# Shaping a Minibinder for a DUF3558 Protein

The target, a DUF3558 domain-containing protein from Streptomycetaceae: MILFTQSGCATDSDDSAHAAPTKPALDVCALATEEEVGAVLGQPAKGRRDDSALPGRTQCTYVNAAAKGRIVFIALLPFEVNRQTKPGTLPVAGVGDVALYDEASIGGHLYVRKGSVNFAVNYAFDPLAPGIPAQPSSQIRDRLETLARAIVSRL

The starting binder, 94 residues long: SNKFFGDSVVSKKEVIEVLKKFLKKQKDLVEILEEILEEDEEPDELLNAKEIEKYLYKILERFKKKGADPKNIKLFEDMIDSGLSQVILYRLNQ

Predicted structure:
Amino acid sequence: MILFTQSGCATDSDDSAHAAPTKPALDVCALATEEEVGAVLGQPAKGRRDDSALPGRTQCTYVNAAAKGRIVFIALLPFEVNRQTKPGTLPVAGVGDVALYDEASIGGHLYVRKGSVNFAVNYAFDPLAPGIPAQPSSQIRDRLETLARAIVSRL
Amino acid sequence: SNKFFGDSVVSKKEVIEVLKKFLKKQKDLVEILEEILEEDEEPDELLNAKEIEKYLYKILERFKKKGADPKNIKLFEDMIDSGLSQVILYRLNQ
């Protein structure tokens, strides 16, 4: 009777502690140089680690005051990138093992898998900022693909 | 020098008002945003970047629960995925 309670708790606790993920995460702010990200912004970039509300996701956010209303993100993702991750995305050739692009009203998202690493490079803009031209979708996508290939080359 | 990131705070009310401007063409979403603000007991609560992101996901779930147009819900979700929380924070701290 008491054996059921003691046996289950003690054994499961040891197995759970042993199986806990202990591998150090990649440094999301070290995946690309500020110069490489600056090519997306059109200006030199300064990056800062930001906390994410999503568990297991880390993010580096890049801005420059001269690129007002424009932001670039690099994120490490806690899930595997595939077509079911975000229906309606477009496949991208030549970037990692899997790459999917999604155009949003305020930017673009490129999701990439290379081996066991899943990441995103995103461009966002303030749609109400005066004097900031919206970049054509293909220019945003091309710039993000270039940045993503640089990241992949280091993985 | 990038004090706009991670250190800045904005109120829930300010977040909603920016969202109404960004989403002015999605009238069903704007109506729900007005309801959210009217119902909020703490509209002046200050949020940092992570808390804004969390709040945006709560708003997304409210849009779904209220049965907003699926195309408008997807548009808003895509904005969140683009880093809408950081765009809002940046705009409000200019």

The site spans several target strands and their loops. The binder's N-terminal loop lies near target Arg48 and Val63, and its helix 3 meets the loop around Ala53. Helix 4 runs past target Asp102 to His109, while helices 1 and 5 approach Asp126 to Leu128.

All structures here are models, so every effect on binding is a prediction, not a measurement. Each mutant is built from the current lead, the best design so far, and compared with it.

## Contacts around the rim

The first mutant combines K54V and V87W. Binder Lys54, in helix 3, rests against target Ala53, and Val87, in helix 5, against target Phe125 and Asp126. If you make these swaps, predicted binding goes down. Val54 only grazes Ala53, while Trp87 trades Phe125 for Ile71. Binder Leu84 also loses target Ile106, so the bulky indole may be unseating helix 5.

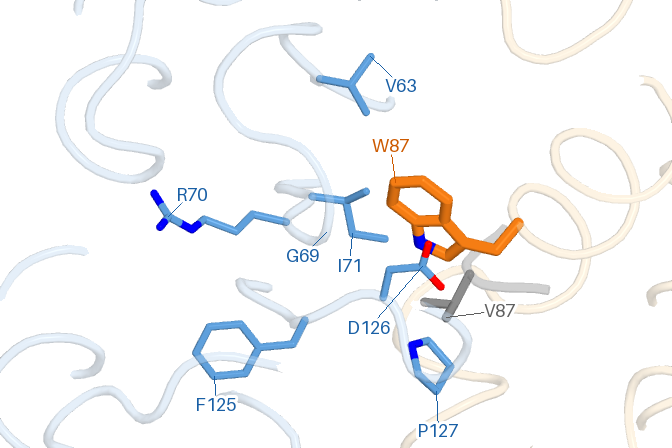
V87W near target Ile71, Phe125 and Asp126, with the old side chain gray, the new one orange and target residues blue. These views use one predicted model apiece and draw its polar contacts as dashes; only those that persist from model to model count as bonds in the text.

Next come F4I and V10A, at binder loop positions with no steady target contact. This mutant's predicted binding is on par with that of the current lead. Ile4 reaches target Val63 and Ala10 touches nothing, while binder Lys54 loses target Ala53. These small changes may cancel.

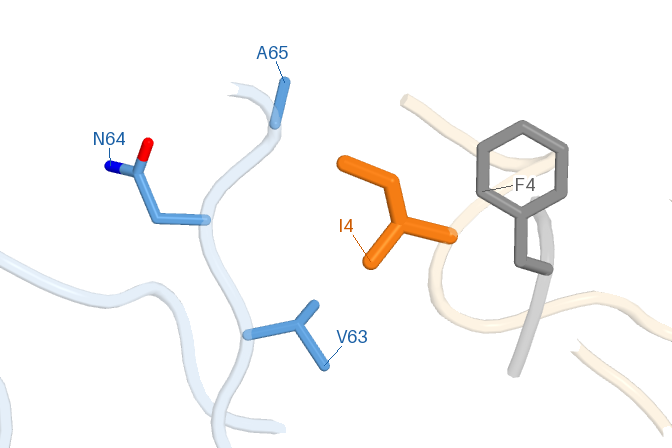
F4I beside target Val63, Asn64 and Ala65.

D7N alters a binder loop residue salt-bridged to target Arg48, and K74L a helix 4 residue that brushes target Pro87 and Asp102. Computed affinity after these swaps stands about level with the current lead's. Neither new side chain holds a contact, which suggests that the Arg48 bridge contributes little here. The starting design remains the lead.

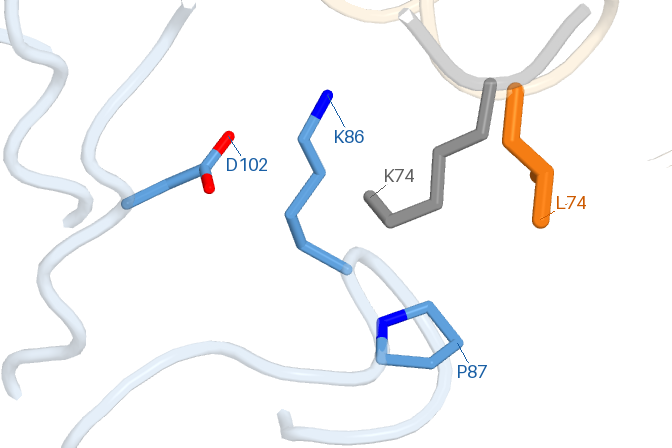
K74L near target Lys86, Pro87 and Asp102.

## Helix 4 and its flanks

K3F replaces a binder loop lysine with no steady contact, and L75E a helix 4 leucine that just reaches target Ser105. Computationally, the mutant compares favorably with the current lead, and both swaps carry forward. Phe3 lies against target Val63 and Ala65, and neighboring Phe4 now covers target Lys46, Gly47 and Arg48. Glu75 hydrogen-bonds to Ser105, which a leucine side chain cannot do. Either end could supply the gain.

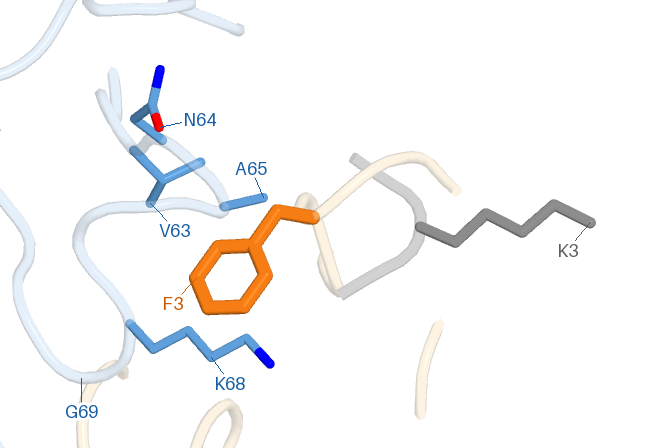
K3F near target Val63 and Ala65, with the old binder laid onto the new pose.

D78N and D81E both fall in helix 4. Binder Asp78 touches target Ala104 and sits near the like charge of Asp102. Binder Asp81 contacts target His109 and makes a backbone hydrogen bond with Asn122. As a result of these swaps, predicted affinity is gained, and this mutant becomes the current lead.

Asn78 hydrogen-bonds to target Asp102 and the Glu103 backbone, so a likely repulsion becomes an attraction. Glu81, one methylene longer than aspartate, forms a salt bridge with target Lys86 and a hydrogen bond with Tyr111. Both changes plausibly help, though neither is tested alone.

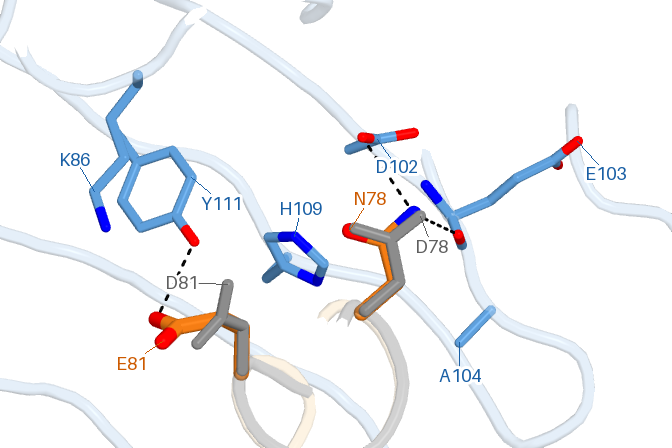
D78N and D81E among target Lys86, Asp102, Glu103, His109 and Tyr111.

## The helix 4–5 turn and the surrounding contacts

G83L fills out a binder glycine in the turn that skims target Phe73 and Ala124. R91K shortens a helix 5 arginine that lies along target Leu128 and salt-bridges Asp126. The models class this mutant as strongly affinity-reducing. They find no reliable bound arrangement, so there are no new contacts to read. Leucine may crowd the turn, or lysine may replace the broad guanidinium group poorly.

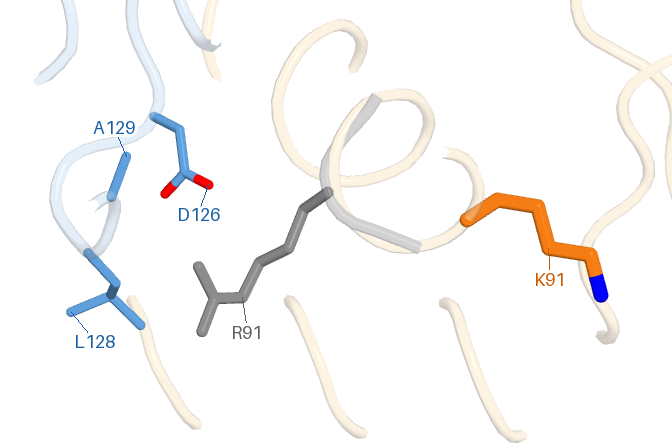
R91K near target Asp126, Leu128 and Ala129, with the mutant laid onto the earlier design's pose.

G83Y changes the same glycine, together with F4L, where binder Phe4 spans target Lys46 to Arg48 and Val63. If you make this pair, expected binding falls sharply. Tyr83 hydrogen-bonds to target Arg57 and contacts Phe73, His109 and Asn122, but Leu4 retains only a graze of Arg48. Salt bridges from binder Glu53 to target Arg57 and from binder Lys74 to target Asp102 also vanish. The turn may need a small residue, although the lost Phe4 contacts could also be responsible.

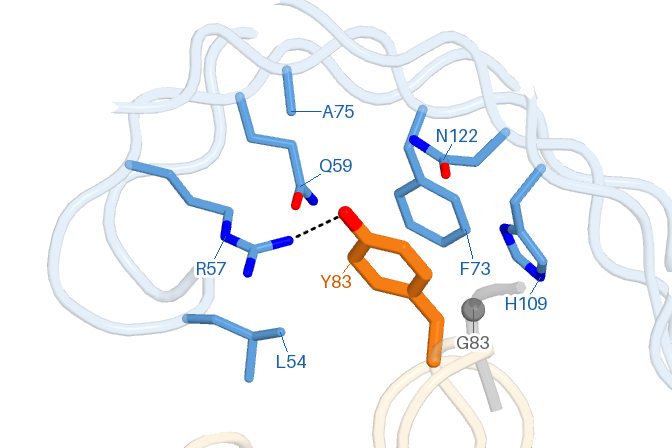
G83Y among target Arg57, Phe73, His109 and Asn122.

K50T changes a helix 3 lysine lying along target Asp51 to Ala53. N78R replaces the binder asparagine bonded to target Asp102 and Glu103. For this mutant, modeled binding roughly matches the current lead's. Thr50 keeps only Ala53. Arg78 salt-bridges Asp102, but binder Lys74 loses its own bridge to that residue, so one partner may simply replace another.

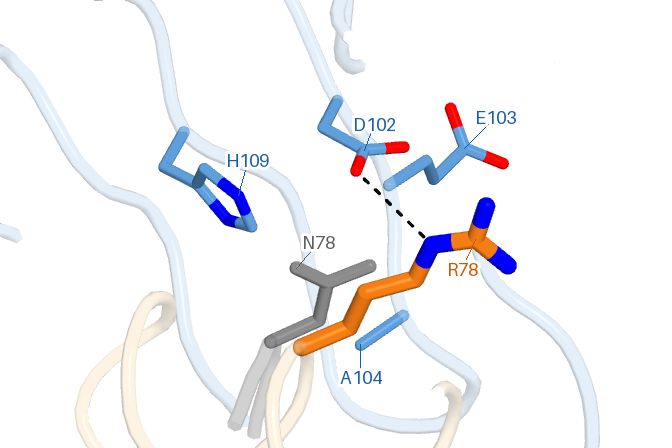
N78R beside target Asp102, Glu103, Ala104 and His109.

F3K and E75L restore the starting residues. In the current lead, binder Phe3 touches target Lys46 and Val63 to Ala65, and Glu75 bonds to both the side chain and backbone of target Ser105. Predicted affinity after the reversal stands far below the current lead's. Lys3 and Leu75 hardly reach the target, and binder Asn78 and Ser82 lose hydrogen bonds to the target backbone. This supports the pair's value, possibly in seating helix 4, without separating the two swaps.

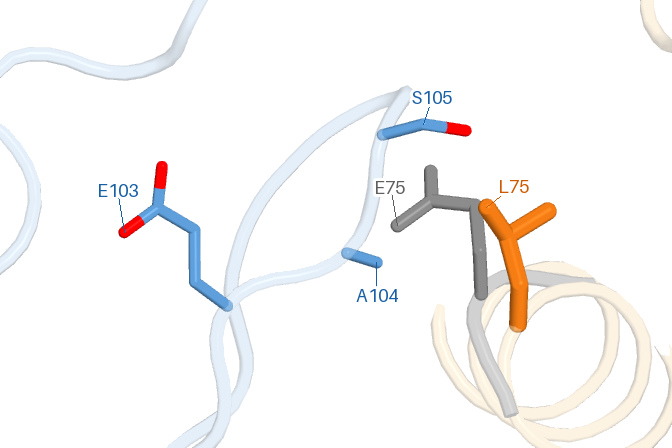
E75L beside target Glu103, Ala104 and Ser105.

## The N-terminal loop and the target's outer loops

F4I returns, now that binder Phe4 covers target Lys46 to Arg48 and Val63. With it comes F22R, at a helix 1 ring resting on target Pro127 and Leu128. Computationally, this mutant binds far less favorably than the current lead, and it adopts no dependable pose. Arginine probably suits that nonpolar patch poorly. The earlier tolerance of F4I does not clear it, because Phe4 then had no steady contacts to lose.

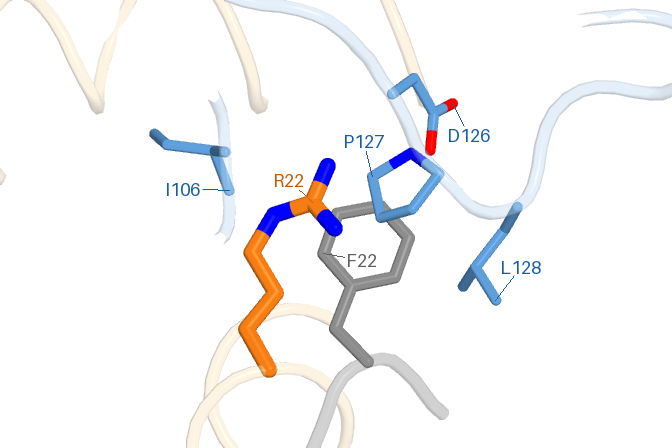
F22R near target Ile106, Asp126, Pro127 and Leu128.

F3Y adds a hydroxyl to the binder ring at target Lys46 and Val63 to Ala65. K50Q neutralizes the binder lysine along target Asp51 to Ala53. With these swaps, predicted affinity is neither clearly gained nor lost. Tyr3 keeps only Val63, and Gln50 only Ala53. Those may be the contacts that matter at these positions.

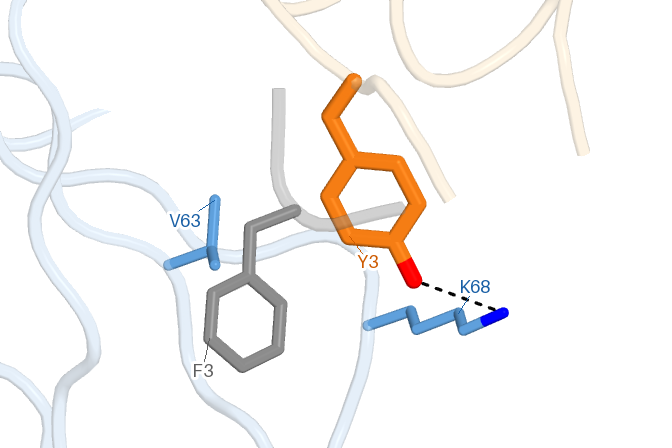
F3Y near target Val63 and Lys68, with the old binder laid onto the new pose.

G6L adds a side chain where the binder loop just brushes target Arg48. Y90M replaces a helix 5 tyrosine that contacts target Lys68 and Gly69 and hydrogen-bonds to the Gly69 backbone. The prediction classes this mutant as affinity-enhancing, and it becomes the current lead.

Leu6 settles against target Arg48, Asp50 and Thr61. Met90 gives up the hydrogen bond but contacts Gly69 and Ile71. Binder Phe3 also takes over target Gly47 from Phe4 and reaches Arg48. Better nonpolar coverage of the strands is a likely reason, with the credit undivided between the swaps.

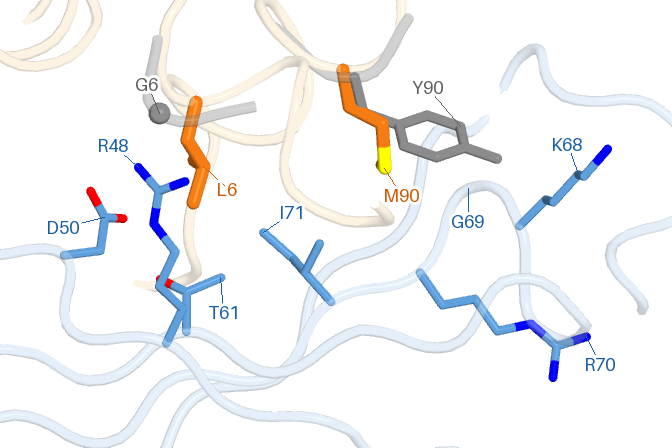
G6L and Y90M with target Arg48, Asp50, Thr61, Gly69 and Ile71.

## Along helices 3, 4 and 5

K64Q alters a helix 3 residue with no steady target contact, and M90E the binder methionine against target Gly69 and Ile71. If you make these swaps, modeled binding weakens. Gln64 makes no steady contact either. Glu90 hydrogen-bonds to the Gly69 backbone, but placing a charge beside Ile71 may cost more than the bond returns. Binder Phe3 also loses target Lys46 to Arg48.

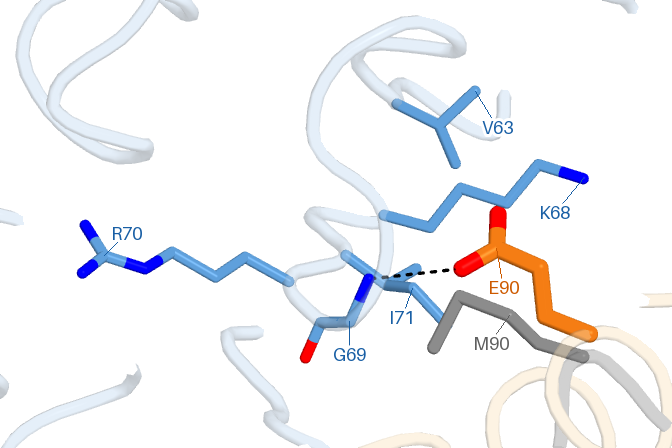
M90E near target Gly69, Arg70 and Ile71.

E61V changes another helix 3 residue lacking a steady contact. N78F replaces the binder asparagine bonded to target Asp102 and Glu103. This mutant's expected binding is weaker than the current lead's. Val61 stays off the target, and Phe78 touches only Asp102, with no hydrogen bond. Binder Lys74 loses its Asp102 bridge too. Since arginine was tolerated at 78, the position probably needs a hydrogen-bond donor more than a particular size.

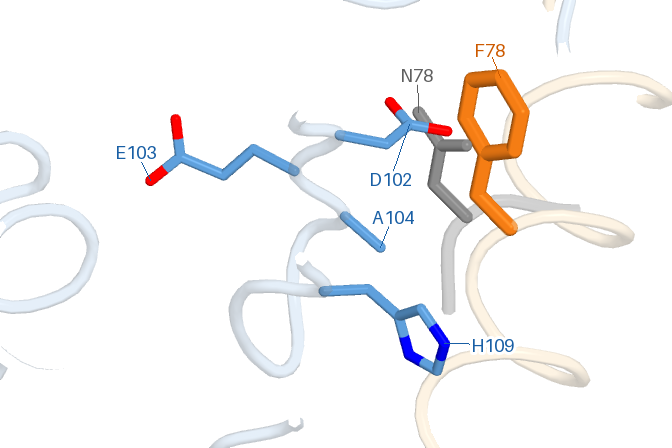
N78F beside target Asp102, Glu103, Ala104 and His109.

M79L changes a helix 4 methionine against target Ile106, and Q94I the binder's terminal glutamine, hydrogen-bonded to target Asp126. Computed affinity after these swaps stands below the current lead's. Leu79 still meets Ile106, but Ile94 holds no contact. The lost hydrogen bond may be the cause, or branched leucine may shift helix 4, since binder Glu75 and Asn78 also lose some packing.

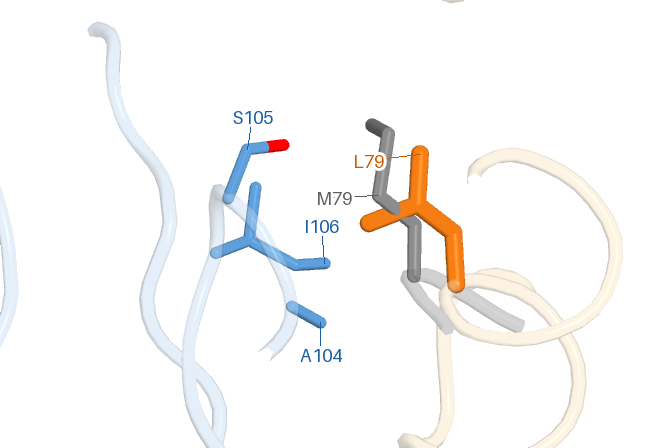
M79L beside target Ala104, Ser105 and Ile106.

## What the target asks of a binder

The best design overall carries K3F, G6L, L75E, D78N, D81E and Y90M. It is predicted to bind far better than the starting binder, with a confidently modeled interface.

Its sequence: SNFFFLDSVVSKKEVIEVLKKFLKKQKDLVEILEEILEEDEEPDELLNAKEIEKYLYKILERFKKKGADPKNIKEFENMIESGLSQVILMRLNQ

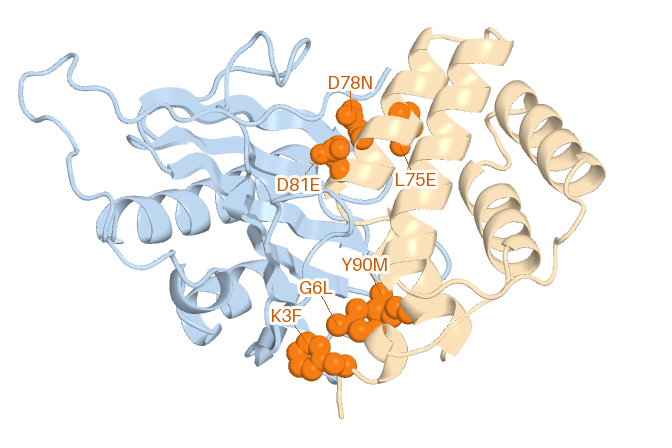
The final complex, with the target pale blue, the binder pale orange and side chains that differ from the start as orange spheres.

The predictions favor nonpolar cover over the target's strands: an aromatic ring at binder position 3 near target Val63, leucine at 6 near target Arg48 and Thr61, and methionine at 90 against target Ile71. Along helix 4 they favor matched polar groups: glutamate at 75 for target Ser105, a donor such as asparagine at 78 for Asp102, and glutamate at 81 for Lys86 and Tyr111.

They also favor keeping binder Phe4, Met79 and Gly83, along with Phe22, Val87, Arg91 and Gln94 around target Phe125 to Leu128. Binder positions 7 and 50 appear more forgiving. Because the swaps come in pairs, each preference is an inference. On that evidence, the models favor avoiding bulk at 83 and 87, charge at 22 and 90, and an acidic or purely nonpolar side chain at 78, facing target Asp102.